Q: How does a binder cover a greasy surface bordered by acidic side chains? That is the problem posed by this site on a response regulator from Bacillaceae, and the binder is a nanobody.

The target sequence: MKRILIIDDEPSICASLEFALEDEYEVESTTDPDQGVQLIKESHYHLCLLDLKIGNRDGLDVLQEIKQEKPGMIVIMITPTARLNRQ

The starting binder: QVQLQESGGGVVGPGGSLRLACAFSGRIDENLVDAWFRQTPGEERDFVAAIKLRKERTSYGDFVEGRFTITRDNAKNTVNLQMNFLKPEDTADYYCAAIVLDIGGLEFFYWGQGTQVTVSS

Folding the sequences together gives this model.
Amino acid sequence: MKRILIIDDEPSICASLEFALEDEYEVESTTDPDQGVQLIKESHYHLCLLDLKIGNRDGLDVLQEIKQEKPGMIVIMITPTARLNRQ
Amino acid sequence: QVQLQESGGGVVGPGGSLRLACAFSGRIDENLVDAWFRQTPGEERDFVAAIKLRKERTSYGDFVEGRFTITRDNAKNTVNLQMNFLKPEDTADYYCAAIVLDIGGLEFFYWGQGTQVTVSS
């Protein structure tokens, strides 16, 4: 079974993705991008789902760190963008 | 592509009920997962409920405490969220989302526009 790591600072998004994927994949998630990068260094994942915005961090910076550690890692950027604060 | 449209929001007194619906159009994959989230301004999204469209499993956020029920209506191609015993803290914009597992393990979030639920005394 393929292993997926989810890096997203919203626990609710992590929960929904885990539910969606758990029948087909071994799924782990973290809300801490630094922990996410460390998990990638220490374990084998087939795929990483990475939020474009992780709190105040730019997801592209996290992507850069991941690619430096494992250049062949497949990373899919996600943007769970509902309109959240219309003004 | 999947398009989503929510309906059923409104104003209700405490202890009241509302039934939200999420209508799907476009390509419907049997592996599609419908999820409901809610949000108030300035706060993070809360996970409300999800259903796998094959109707094998449902999941609920802890705050639901058995008050909400998510079901699929195959005839209307909708997913419904029955909300009972509503409390003022349930006041929020409610969003329907679809999670589609594509070929290659990719997945997409498709979002509706949101529907407001207001619970006021």

A: It needs to bury nonpolar groups while leaving charges paired or in water. With each chain numbered sequentially, the binder's CDR3 loop starts with I99, L101 and F109 against a target helix carrying I13, L17, A20 and L21. Binder V33, A50 and S59 surround target F19, while R45, K52 and R57 form salt bridges to the target's acids. All structures and outcomes here are computed, and no experiment backs them.

Q: What would you expect the substitution I103→F to do to binding strength?

A: Probably strengthen it. In CDR3, isoleucine has no steady contact, whereas phenylalanine rests against target Y25, L47, L49 and I76. The larger ring plausibly reaches a hydrophobic patch that isoleucine misses. The pose shifts, with binder L101 gaining target A20 and W111 leaving target I13. This candidate becomes the reference, on which further substitutions are made.

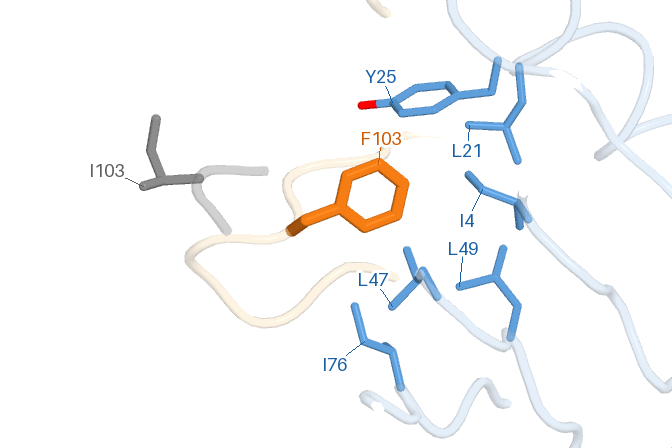
I103→F by target Y25, L47, L49 and I76, with the old binder laid onto the new pose, the old side chain gray, the new orange and target residues blue. Only one of the repeated predictions is pictured each time, with dashes for its possible hydrogen bonds; a bond that most other predictions lack is treated as absent in the text.

Q: Do R57→I, I99→L and F108→D make a better or a worse binder?

A: A much worse one, by prediction. In the reference, R57 in CDR2 pairs with target E22 and D23, I99 meets target S16, and F108 in CDR3 has no steady partner. The candidate has no reliable pose, so contacts cannot apportion the blame.

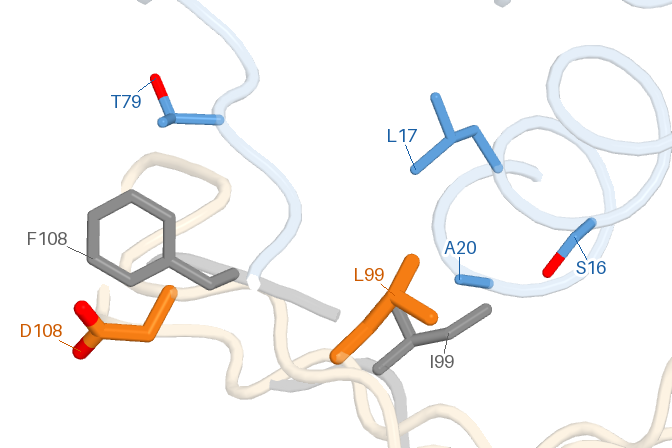
I99→L and F108→D with target S16, L17, A20 and T79.

Q: Do R57→P, F103→Y and Y110→Q leave affinity intact?

A: No, predicted affinity drops sharply. Proline gives up arginine's salt bridges, and Y103 only grazes target Y25 and L47. Position 110 in CDR3 has no steady contact either way. A hydroxyl may suit the greasy patch poorly, but that substitution is not isolated.

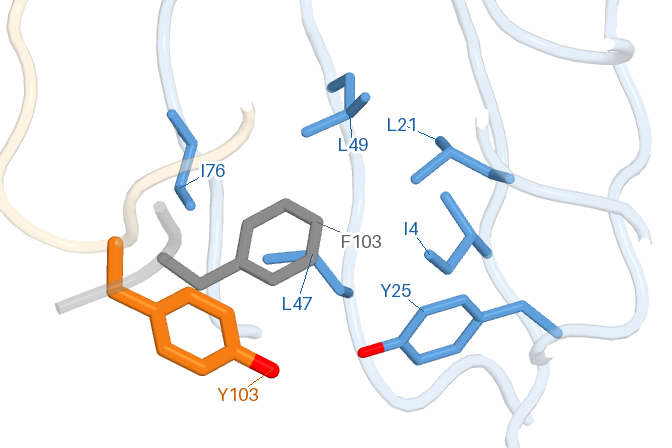
F103→Y with target Y25, L47, L49 and I76.

Q: What should A50→T with R57→L do to binding?

A: Probably weaken it greatly, the predictions say. In CDR2, a branched polar residue replaces the small alanine against target F19, and leucine cannot pair with target E22 and D23. Crowding at F19 is possible, but there is no trustworthy pose to check.

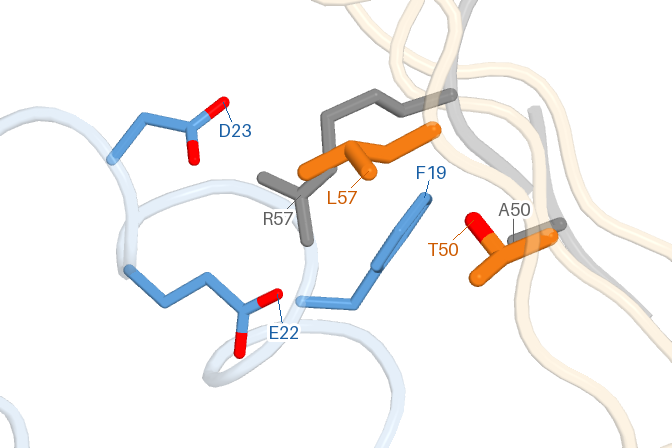
R57→L and A50→T, laid onto the earlier design's pose, with target F19, E22 and D23.

Q: Is the binder better or worse with I99→L alone?

A: Worse, as modelled. Both isomers touch target S16, but binder L101 loses target A20, and framework F47 loses its backbone hydrogen bond to target S12. Moving the side chain's branch point may disturb the neighbouring fit.

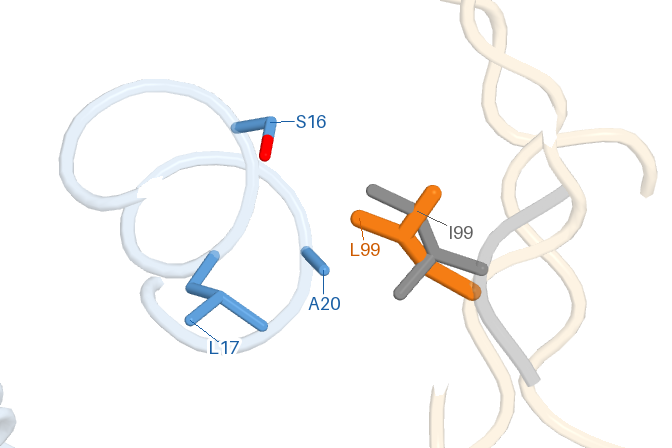
I99→L with target S16, L17 and A20.

Q: Does F109→Y preserve affinity?

A: Yes, predicted affinity is about the same. This CDR3 ring keeps target L17 and P80, loses I13 and adds a hydrogen bond to S16. Elsewhere, binder F47 trades its bond to target S12 for contact with A15, and binder Y95 reaches target L84. Gains and losses seem to cancel, and the reference keeps phenylalanine.

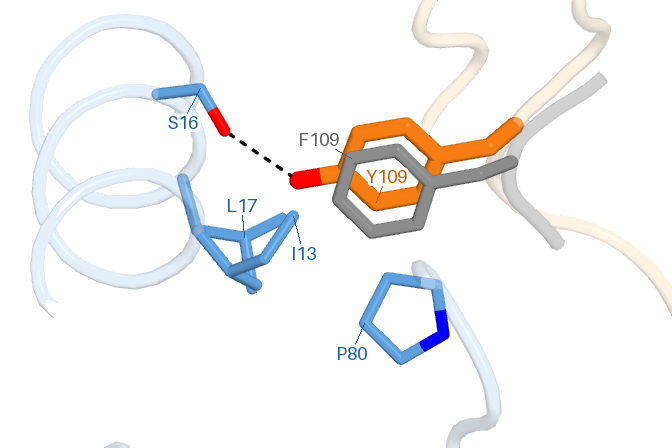
F109→Y with target I13, S16, L17 and P80.

Q: What do you expect from L101→F, F103→L and F109→H?

A: Much weaker predicted binding. F101 exchanges target A20 for L49, but L103 loses target L49 and I76, and H109 holds only target L17. A smaller side chain at 103 and a more polar one at 109 probably cover the hydrophobic surface less well, though their effects are entangled.

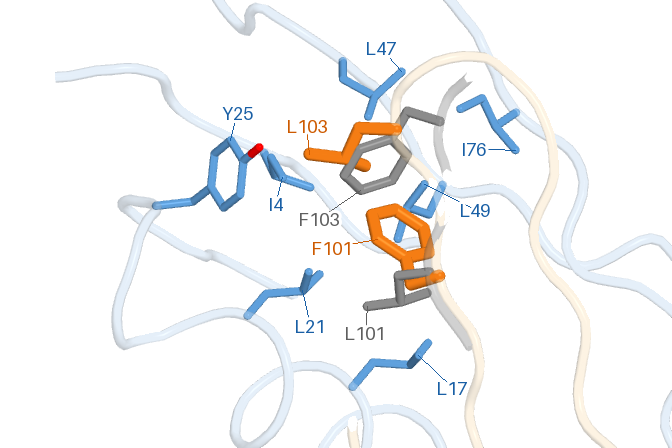
F103→L and L101→F with target L21, Y25, L47, L49 and I76.

Q: Does Y110→M make a better or a worse binder?

A: A worse one, by prediction. Neither side chain contacts the target steadily, yet neighbouring binder W111 loses target P80. Tyrosine may support the end of CDR3, but direct contacts do not explain the result.

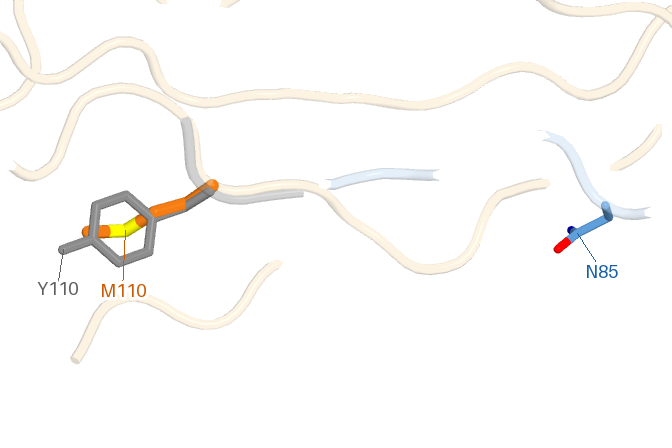
Y110→M with target N85.

Q: Is affinity intact after F108→D and F109→W?

A: No, computed affinity falls a long way. Tryptophan keeps target I13, L17 and P80, and position 108 still lacks a steady partner. The losses lie elsewhere, between binder F37, F47 and L101 and the target helix. Either the extra bulk or the new charge could unsettle the fit.

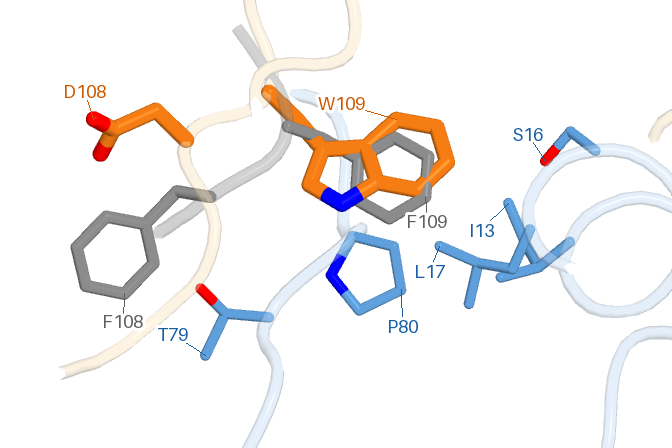
F109→W and F108→D with target I13, L17, T79 and P80.

Q: What would K52→N with I99→H do to binding?

A: It is expected to weaken greatly. In CDR2, K52 lies against target F19 and A20, hydrogen bonds to the F19 backbone and pairs with D23. Asparagine lacks that reach and charge, while histidine brings a polar ring to position 99. No dependable pose emerges, so either could be responsible.

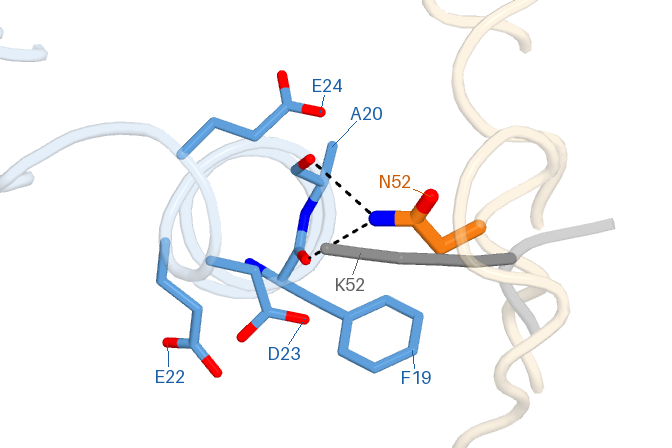
K52→N with target F19, A20, E22 and D23.

Q: Is the binder better or worse with V33→P, A50→L and Y110→R?

A: Far worse, as predicted. V33 in CDR1 ordinarily touches target F19 and A20, and A50 also meets that ring. Proline may distort the loop and leucine may crowd F19, while arginine adds charge at a position without steady contact. The pose is too uncertain to distinguish these possibilities.

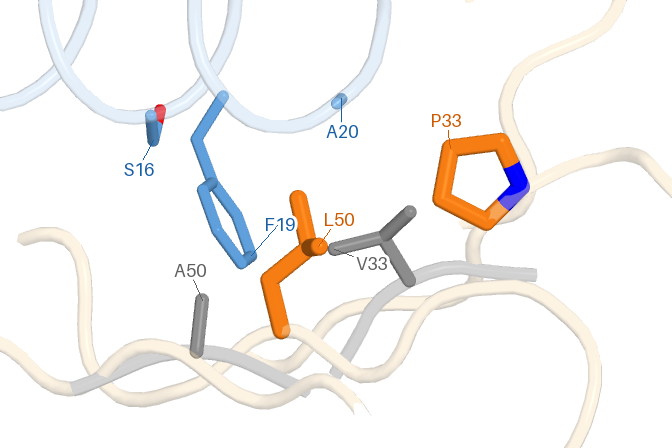
A50→L and V33→P with target S16, F19 and A20.

Q: Do F108→Y and F109→L leave affinity intact?

A: No, modelled affinity drops steeply. L109 leaves target I13, L17 and P80 and merely brushes I78 and T79, while position 108 remains unengaged. The pose shifts, and binder R45 loses its hydrogen bond to the target P80 backbone. This suggests that a large ring at 109 helps seat the binder, although two residues change together.

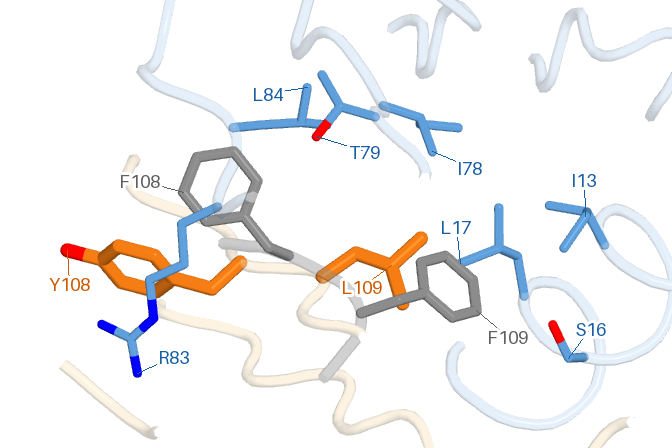
F109→L and F108→Y with target I13, L17, I78 and T79.

Q: How should V33→L, S59→T and F109→Y affect binding?

A: They are predicted to weaken it greatly. L33 adds target S16, T59 in CDR2 keeps target F19, and Y109 bonds to target S16 but loses I13 and P80. Binder R45, F47 and L101 also shed contacts. Since F109→Y alone is tolerated, added bulk around target F19, or the combination, is the likelier cause.

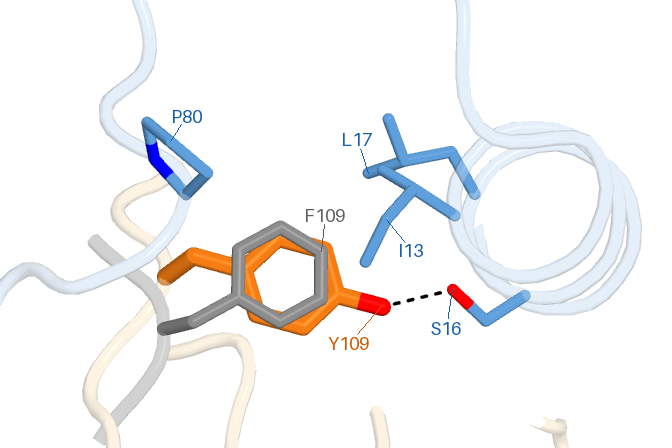
F109→Y with target I13, S16, L17 and P80.

Q: Do A50→L, K55→A and T58→I give a better or a worse binder?

A: A far worse one, computationally. Within CDR2, these enlarge the alanine against target F19, remove a salt bridge to target D23 and replace a threonine that skims F19. No pose is convincing. Every candidate enlarging A50 fares badly, hinting at limited room, but always alongside other substitutions.

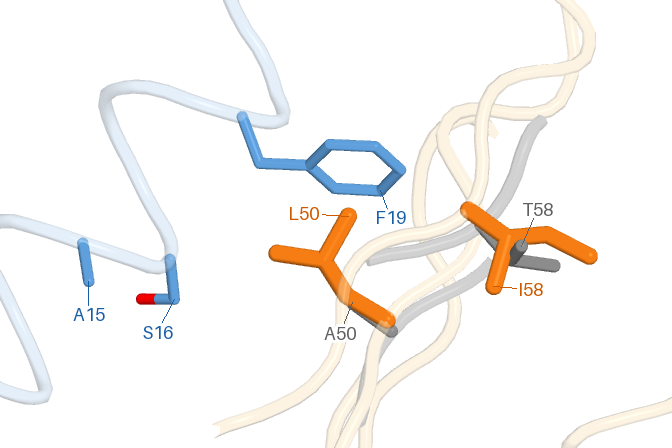
A50→L and T58→I, laid onto the earlier design's pose, with target A15, S16 and F19.

Q: Do L32→D, G104→A and L106→G leave affinity unchanged?

A: No, predicted affinity increases. Positions 32 in CDR1 and 104 in CDR3 have no steady contact before or after. L106 has none in the reference, and glycine there lightly touches target I76, M77 and I78. Binder K55 even loses its salt bridge to target D23. CDR3 may settle more easily, but the contacts leave the gain unexplained. All three substitutions enter the reference.

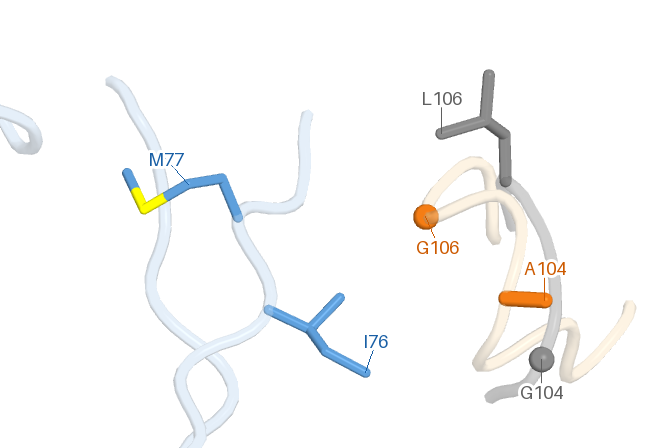
L106→G and G104→A with target I76 and M77.

Q: What would you expect D34→A and R57→G to do to binding?

A: Probably strengthen it, by prediction. Position 34 in CDR1 has no steady contact either way, and G57 only grazes target F19, giving up the salt bridges to E22 and D23. Binder N31 gains a hydrogen bond to target E24, and F47 reaches target A15. K52 now lies against target E22, losing A20 and its bond to the F19 backbone. Arginine's bridges are thus dispensable here, though neither substitution can take sole credit. Both join the reference.

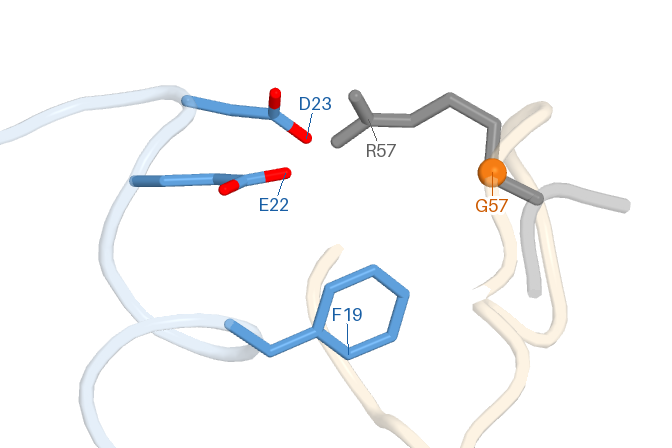
R57→G with target F19, E22 and D23.

Q: Is the binder better or worse with G57→D and F108→M?

A: Neither; it is predicted to stay comparable. D57 rests on target F19 but sits near the like charge of D23. F108 by now contacts target L49 and I78, and methionine, also nonpolar, keeps both. Hydrogen bonds to target S12 and T79 appear as the one to E24 goes. The trade seems even, and the reference stands.

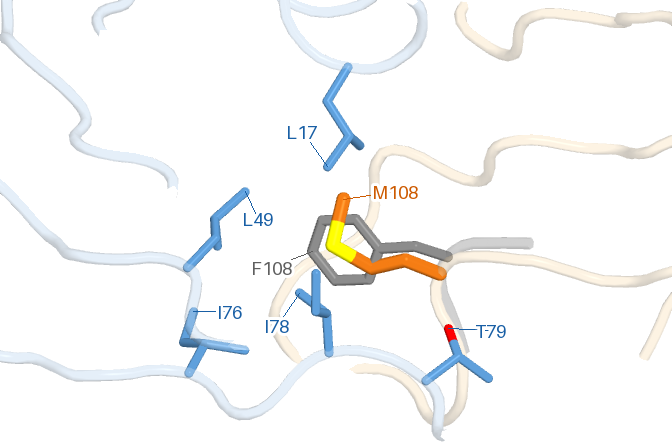
F108→M with target L17, L49, I76 and I78.

Q: Does E30→S leave affinity intact?

A: Yes, predicted affinity holds about level. In CDR1, E30 sits near the like charge of target E24, while serine has no steady contact. Binder F108 gains target I76 and W111 gains target I13, without clear benefit. The repulsion may be mild, perhaps screened by water, and the reference keeps E30.

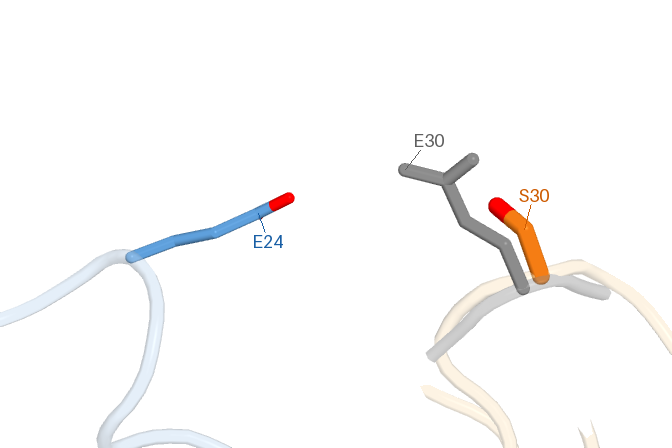
E30→S with target E24.

Q: Which design comes out best overall?

A: The one carrying L32→D, D34→A, R57→G, I103→F, G104→A and L106→G. It is predicted to bind far better than the start, with a confidently modelled interface.

Its sequence: QVQLQESGGGVVGPGGSLRLACAFSGRIDENDVAAWFRQTPGEERDFVAAIKLRKEGTSYGDFVEGRFTITRDNAKNTVNLQMNFLKPEDTADYYCAAIVLDFAGGEFFYWGQGTQVTVSS

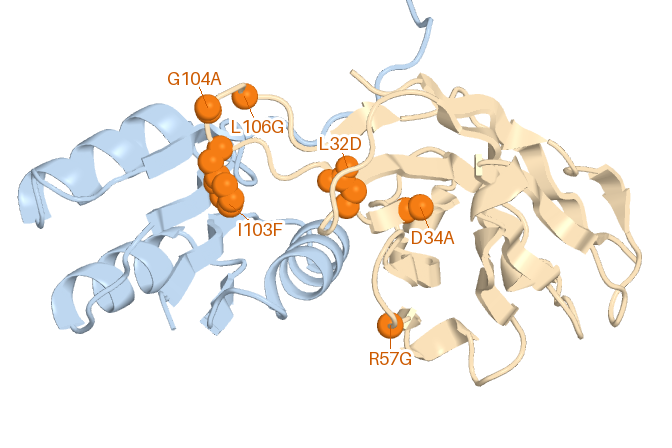
The whole final complex, with the target pale blue, the binder pale orange and side chains that differ from the start as orange spheres.

Q: What does this target want from a binder?

A: The predictions favor broad hydrophobic cover from CDR3. That means phenylalanine at 103 against target L21, Y25, L47 and I76, phenylalanine or tyrosine at 109 against target L17 and P80, and a nonpolar residue at 108. Binder I99 and L101 line the helix, along with framework F37 and F47.

Around target F19 they favor compact residues such as V33, A50 and S59. At the acidic edge, binder R45 pairs with target E10, K52 with E22 and D23, and K55 with D23, while position 57 need not be positive.

They disfavor leucine at 99 and methionine at 110, even though the latter has no steady contact. Less certainly, because the evidence comes from combined substitutions, they advise against adding bulk at 33 and 50, replacing K52 or F103, or putting leucine, histidine or tryptophan at 109.